A binder for this site on the copper chaperone PCu(A)C from Gemmatimonas had to suit a chemically mixed surface. Its strands set greasy, flexible methionines among histidines and acidic glutamates, with an arginine and a glutamine in the neighbouring loops. Covering the methionines risked burying polar groups without a partner. All structures and binding effects described here came from computation, and none is an experimental finding.

Target sequence: MSACATAEPPPSGRIVTSAWARPADSGATGGAYLTILNADSVAVELVSASSPVAVATEVHETMEHDGMSHMMPRTTVPIAPRDSMVMKPGGLHLMLMQLTRALVVNDTIPMTLRFSRGDSVMVRIPVVSP

Starting nanobody: QVQLVESGGGVVQAGGSLRLSCAASGSSFSILMMAWYRQAPGNVRRLVAAIIPSTGITNYEDSVRGRFTISRDNAENTVSLQMNSLKPEDTAIYYCNVDAFPGFNSPPYRSWGQGTQVTVSS

A model of the two together, with the target as the first chain:
């Protein structure tokens, strides 16, 4: 008998981990990264992100085209049931367009992530030295 | 890598118009944001207008809203600022600014033009 199994239901919804952001000047484009676990048995999509520290927040993907790397916006990003979406340099980025203030090491950035099933997750993303 | 050249500045009477243009050149980059900043004597450089190419979203300083229009041409490497109903308070050096992405694992970086003087006489 497992007493720990009877104390808590299994995780559900969207769970954010491994969040970090780069320092950046006011008015510039910032970058943030995180992992999103879809702990549910149904697929979802990340459909938008926002933060008060930027005029707009977009998900971009580093892509190769004609032997050159490009950063292309993604309108939505699917997350399979019970699977994770990993954002990291060289892959998916949260781009903070036109920062309203500088991002300095040891600050945190409030970020809201919105999903296709209508739920959202608020996280605070630490700004760290690379 | 990104090089920016501004043009279109000059001297104009109050109430007049000017159109600034900025051409971005160089190799191996994607442009994430284009903007105009200005710096009056004795002041810090301040945002005037910005445009996000991926969405077309624009943002303006309150004092220029309705008078200035930022736009990007079909080539995506030129940004313009149409300045109407100019006031003496608009006198400043205007700087083109972009955030460029060089590819690979490198972060975006900011690039600035040399500046173009706009002088509005009363």
């Amino acid at each position: 008998m497992s007493a720990c199994a009877t104390a808590e239901p299994p995780p559900s919804g969207r769970i954010v981990t491994s969040a970090w952001a780069r320092p950046a000047d006011s008015g510039a484009t910032g970058g943030a990264y995180l992992t999103i676990l879809n702990a549910d048995s149904v697929a979802v999509e990340l459909v938008s992100a926002s933060s008060p520290v930027a005029v707009a927040t977009e998900v971009h993907e580093t892509m190769e085209h004609d032997g050159m790397s490009h950063m292309m916006p993604r309108t939505t990003v699917p997350i399979a049931p019970r699977d994770s979406m990993v954002m990291k340099p060289g892959g998916l980025h949260l781009m903070l367009m036109q920062l309203t203030r500088a991002l300095v090491v040891n600050d945190t950035i409030p970020m809201t992530l919105r999903f296709s099933r209508g739920d959202s997750v608020m996280v605070r993303i630490p700004v760290v030295s690379p | 890598q990104v090089q920016l050249v501004e043009s279109g500045g000059g001297v104009v009477q109050a109430g007049g118009s000017l159109r600034l243009s900025c051409a971005a050149s160089g190799s191996s980059f994607s442009i994430l944001m284009m903007a105009w900043y200005r710096q009056a004597p004795g002041n810090v450089r301040r945002l005037v207008a910005a445009i996000i190419p991926s969405t077309g979203i624009t943002n303006y300083e309150d004092s220029v809203r309705g008078r200035f229009t930022i736009s990007r041409d079909n080539a995506e490497n030129t940004v313009s600022l149409q300045m109407n109903s100019l006031k003496p308070e608009d006198t400043a050096i205007y700087y083109c600014n972009v955030d460029a992405f060089p590819g690979f694992n490198s972060p975006p970086y900011r690039s600035w033009g040399q500046g173009t003087q706009v002088t509005v006489s009363s």

Residues are numbered sequentially along each chain, without an antibody numbering scheme. In the starting model, the binder's L32 in CDR1 lay against target M71, while I52 in CDR2 covered target M97 and S54 hydrogen-bonded to target E58. From CDR3, D99 hydrogen-bonded to target T29, and F101 rested on target H70 and M71. Every edit below was made in the binder.

The first trial, G103S in CDR3, was predicted to make the nanobody a looser binder than the starting design. G103 had only grazed target S69, and with serine there the complex could not be modelled reliably. Glycine permits backbone angles that other residues resist, so the loop may have needed that freedom.

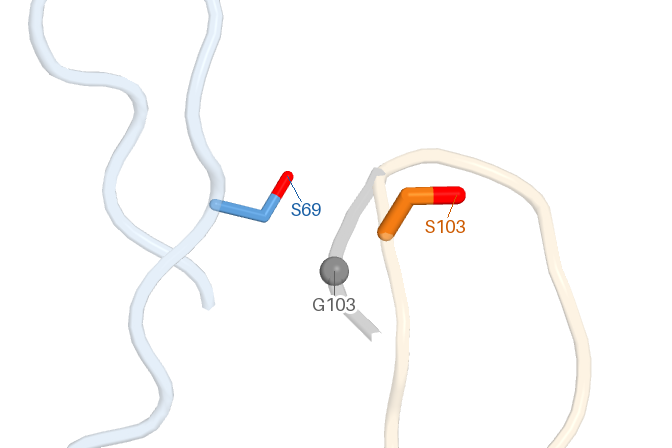
G103S is shown near target S69, with the old side chain in gray, the new one in orange and target residues in blue. Only one of the repeated predictions is pictured each time, with dashes for its possible hydrogen bonds; the text follows the consensus of the predictions, so the two can differ.

Binding-wise, the R110K variant was predicted to be severely impaired. In CDR3, R110 had hydrogen-bonded to the backbone of target S26 and leaned on target A28, whereas the lysine variant had no dependable placement. Lysine kept the positive charge, which suggested that arginine's reach or its flat guanidinium group mattered.

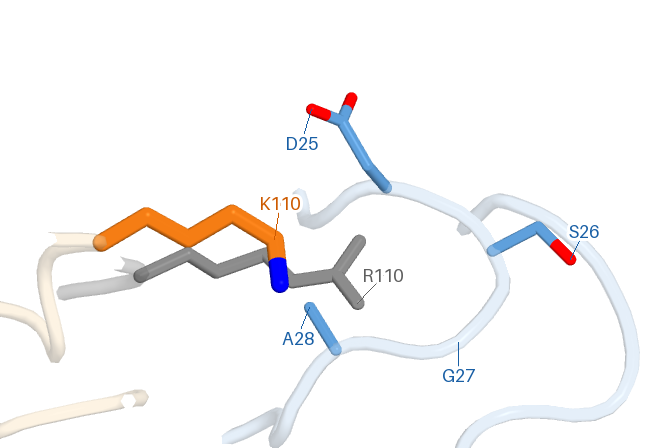
R110K is shown with target D25, S26, G27 and A28.

The expected effect of G103D was that binding got weaker. The light touch on target S69 gave way to an uncertain binding arrangement. Since neutral serine had also cost something, losing glycine was a simpler explanation than gaining a charge.

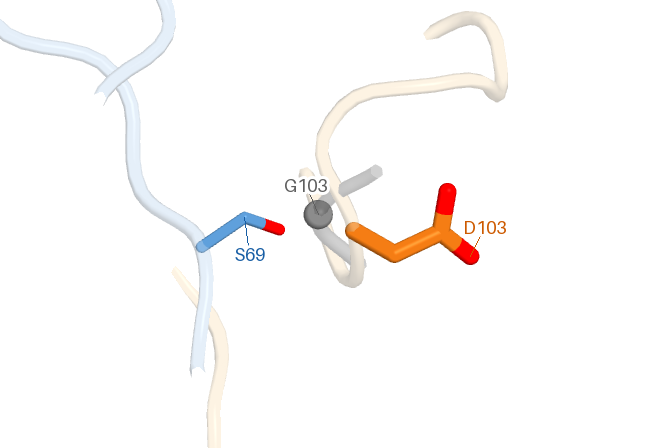
G103D is shown near target S69.

For R110L, predicted binding to the target was much lower, and the model did not settle on a complex. Leucine could in principle have covered target A28, but its side chain had no donor to offer the backbone of target S26. A hydrophobic group alone apparently could not replace arginine.

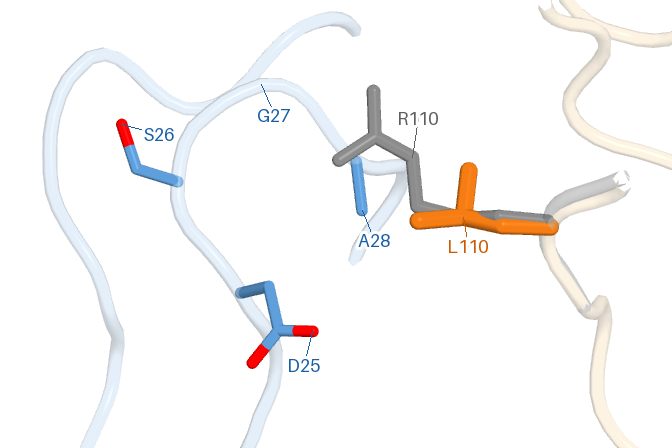
R110L, laid onto the earlier design's pose, is shown with target D25, S26, G27 and A28.

The computed effect of R110S on binding was a large reduction, again without a trustworthy pose. Serine could donate a hydrogen bond but was probably too short to reach target S26 or cover A28. Together, the replacements suggested that this position wanted arginine's combination of length, shape and donors.

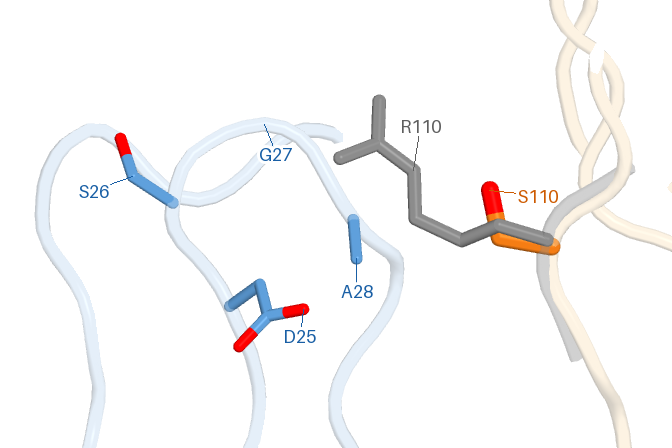
R110S, laid onto the earlier design's pose, is shown with target D25, S26, G27 and A28.

With T55S in CDR2, predicted binding improved. T55 had hardly met target E58, but S55 hydrogen-bonded to it. Removing threonine's methyl group plausibly let the hydroxyl turn toward the glutamate, a good acceptor. The edit was carried forward.

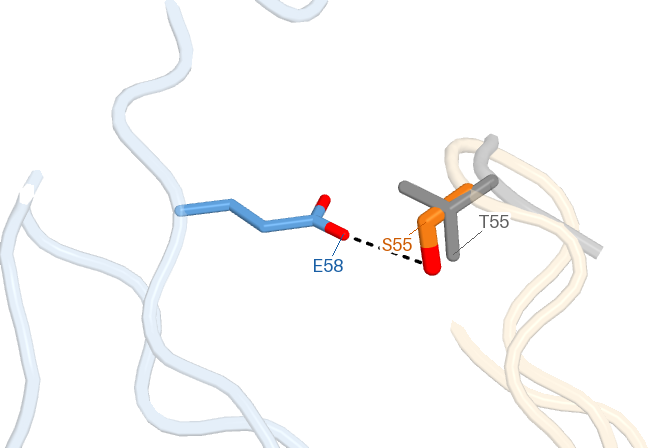
T55S is shown beside target E58.

S30T in CDR1 was predicted to make the binder tighter than the best design so far, and it was kept. Both serine and threonine hydrogen-bonded to the backbone of target M71 and nestled against that residue. Elsewhere, the binder's N105 regained a hydrogen bond to the backbone of target G90 that the starting model had shown. The added methyl may have steadied the loop, though the unchanged local contacts did not explain the gain.

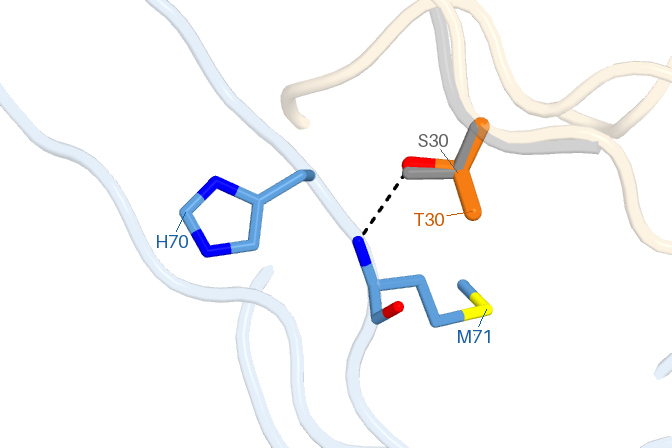
S30T is shown with target H70 and M71.

The I52H+S55N+G103H variant was predicted to be badly impaired in binding, and its position on the target was unresolved. The edits replaced the nonpolar cover over target M97, the hydroxyl bonded to target E58 and the glycine near target S69. Any of these could have been costly, and the trial could not separate them.

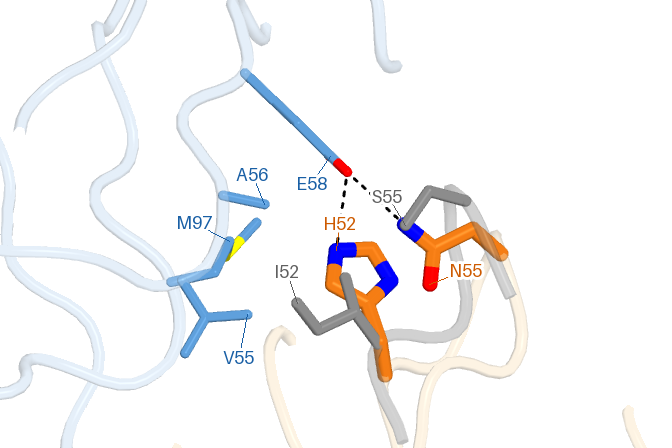
I52H and S55N are shown with target V55, A56, E58 and M97.

The effect of D99S+N105K+P107D, all in CDR3, was that predicted binding got far weaker. D99 had hydrogen-bonded to both the backbone and side chain of target T29. N105 had lain against target P89 and bonded to the backbone of G90, while P107 had rested on target R22. No credible complex emerged for the variant. An aspartate near R22 might have formed a salt bridge, but any such benefit did not rescue the combination.

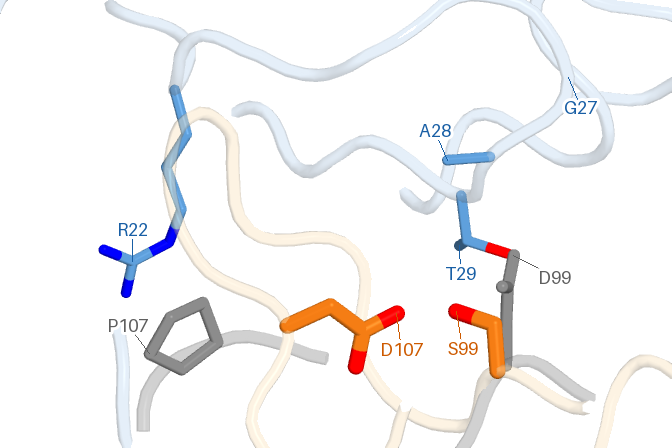
D99S and P107D, laid onto the earlier design's pose, are shown with target R22, G27, A28 and T29.

For M33N in CDR1, modelled binding to the target was higher. Methionine had simply leaned on target Q98, while asparagine kept that contact and added a hydrogen bond. One amide probably suited another better than a greasy side chain had. N33 joined the best design so far.

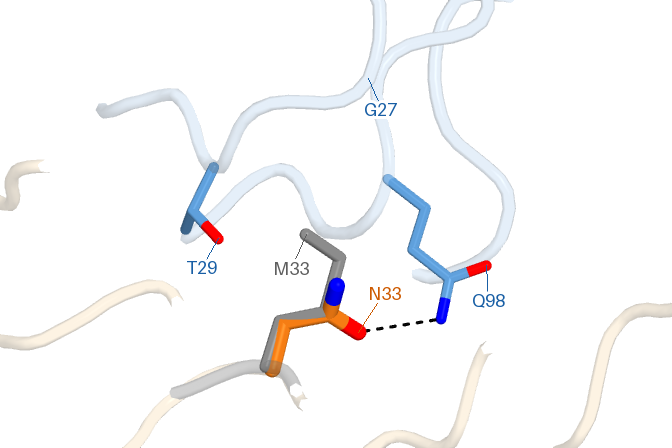
M33N is shown with target G27, T29 and Q98.

The predicted effect of S55T, judged against the best design so far, was a reduction in binding. Restoring threonine traded the hydrogen bond to target E58 for a faint contact. This mirrored T55S and supported the idea that the extra methyl hindered the hydroxyl's approach, so serine stayed.

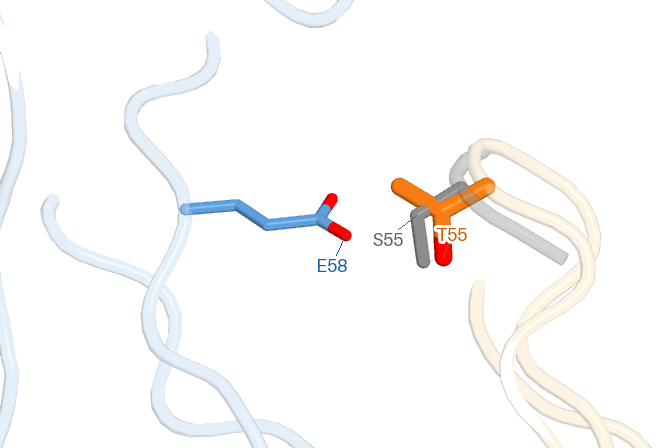
S55T is shown beside target E58.

With S54M+S55K+P108Q, predicted binding suffered greatly, and the model could not place the binder with any assurance. Both serines had hydrogen-bonded to target E58, S54 had also sat against target P73, and P108 in CDR3 had brushed target T29 and M95. Lysine might have paired with the glutamate, but longer side chains may have crowded a spot suited to small hydroxyls. No one edit could be blamed.

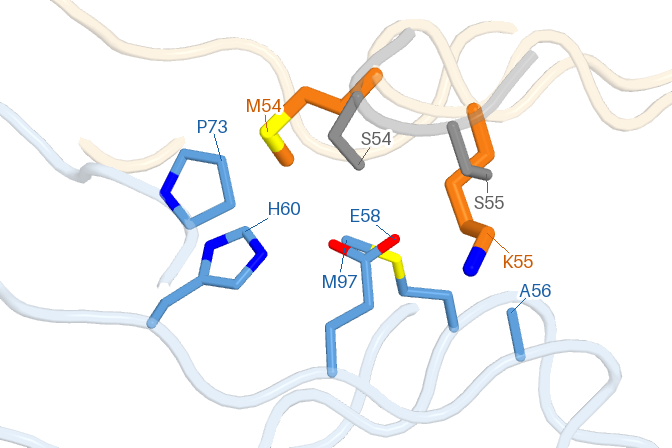
S54M and S55K are shown with target A56, E58, H60, P73 and M97.

N59D in CDR2 was expected to make the nanobody a much looser binder. N59 had only skimmed target V55 and Q98, yet the aspartate variant had no reliable fit. Such light contacts did not explain so large a loss. The edit kept the shape but swapped a donor for a negative charge, which may have been costly to shield from water.

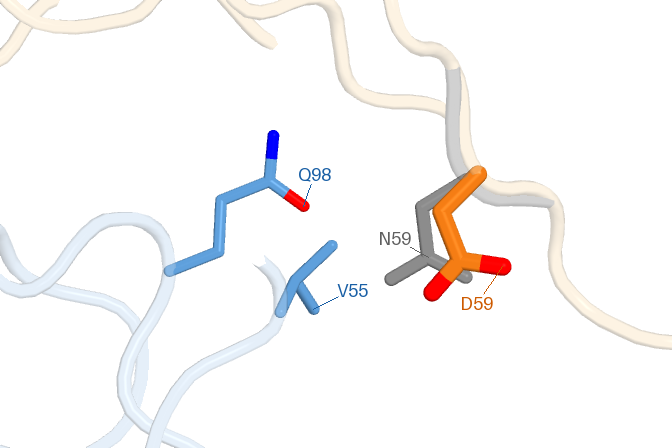
N59D, laid onto the earlier design's pose, is shown with target V55 and Q98.

Binding-wise, the N33G variant was predicted to be about unchanged, and N33 was retained. Glycine gave up the hydrogen bond and close contact with target Q98 and made no lasting contact of its own. Meanwhile, the binder's R110 recovered its bond to the backbone of target S26, which may have compensated. The earlier gain from M33N might therefore have owed as much to removing methionine as to adding an amide.

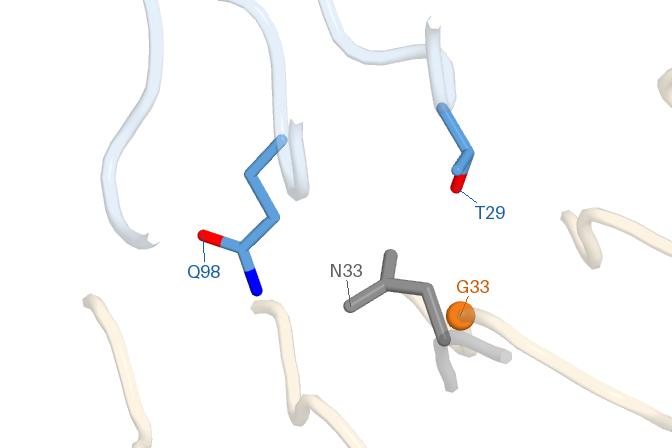
N33G is shown with target T29 and Q98.

The computed effect of I52S in CDR2 was that binding got far weaker. I52 had fitted against target M97 and Q98, and with serine the binder's placement became doubtful. A small polar group presumably left the methionine uncovered. This single edit was consistent with the loss in the combination containing I52H, without establishing its cause.

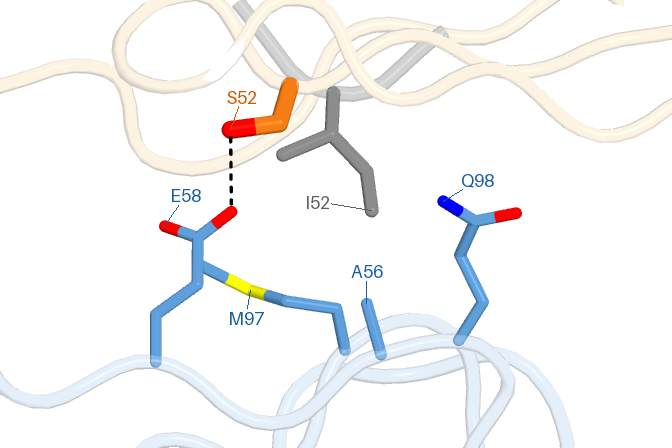
I52S is shown with target A56, E58, M97 and Q98.

For I57Q+P102G+F104N, predicted binding was higher, and all three edits were carried forward. In CDR2, Q57 grazed target V55 and A56 just as isoleucine had. In CDR3, neither proline nor glycine at 102 held a contact. F104 had lain against target E64 and made a backbone hydrogen bond to target S69, whereas N104 only brushed them. The binder's S55 also lost its bond to target E58. These contacts did not account for the gain. Less exposed hydrophobic surface or a more relaxed CDR3 might have helped, but no edit was isolated.

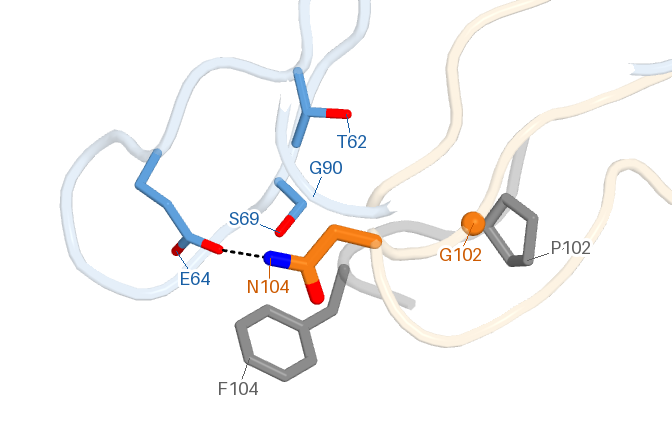
F104N and P102G are shown with target T62, E64, S69 and G90.

The best design overall was S30T+M33N+T55S+I57Q+P102G+F104N. It was predicted to bind far better than the start, with a confidently modelled interface.

Final nanobody: QVQLVESGGGVVQAGGSLRLSCAASGSSFTILNMAWYRQAPGNVRRLVAAIIPSSGQTNYEDSVRGRFTISRDNAENTVSLQMNSLKPEDTAIYYCNVDAFGGNNSPPYRSWGQGTQVTVSS

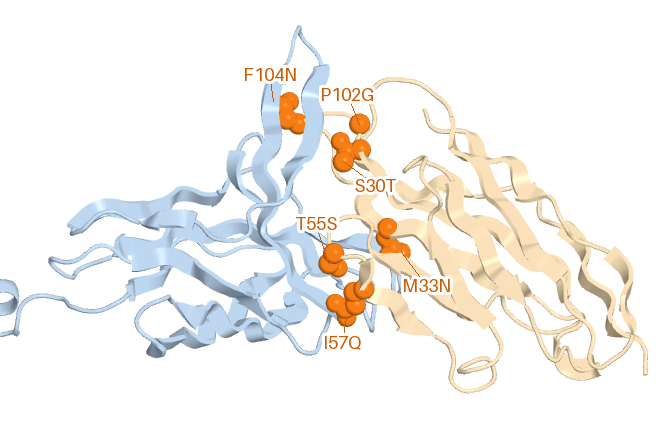
The whole final complex is shown with the target in pale blue, the binder in pale orange and the side chains that differ from the start as orange spheres.

The predictions favored nonpolar cover for the target's methionines, with neatly sized polar groups around it. In the final model, the binder's I52 covered target M97 and Q98, L32 and F101 met target M71, and P108 and P107 rested on target M95 and R22, respectively. T30 bonded to the backbone of target M71, D99 to target T29, S54 to target E58, and the amides of N33 and N59 to target Q98. Of these binder positions, only 30, 33, 52 and 59 were tested singly, and 33 tolerated glycine.

The predictions also favored arginine at binder position 110, even though it finally retained only its contact with target A28, along with glycine at 103 and serine over threonine at 55. They argued against a small polar residue at 52, an acid at 59, and the assumption that a lightly contacting position was free to change.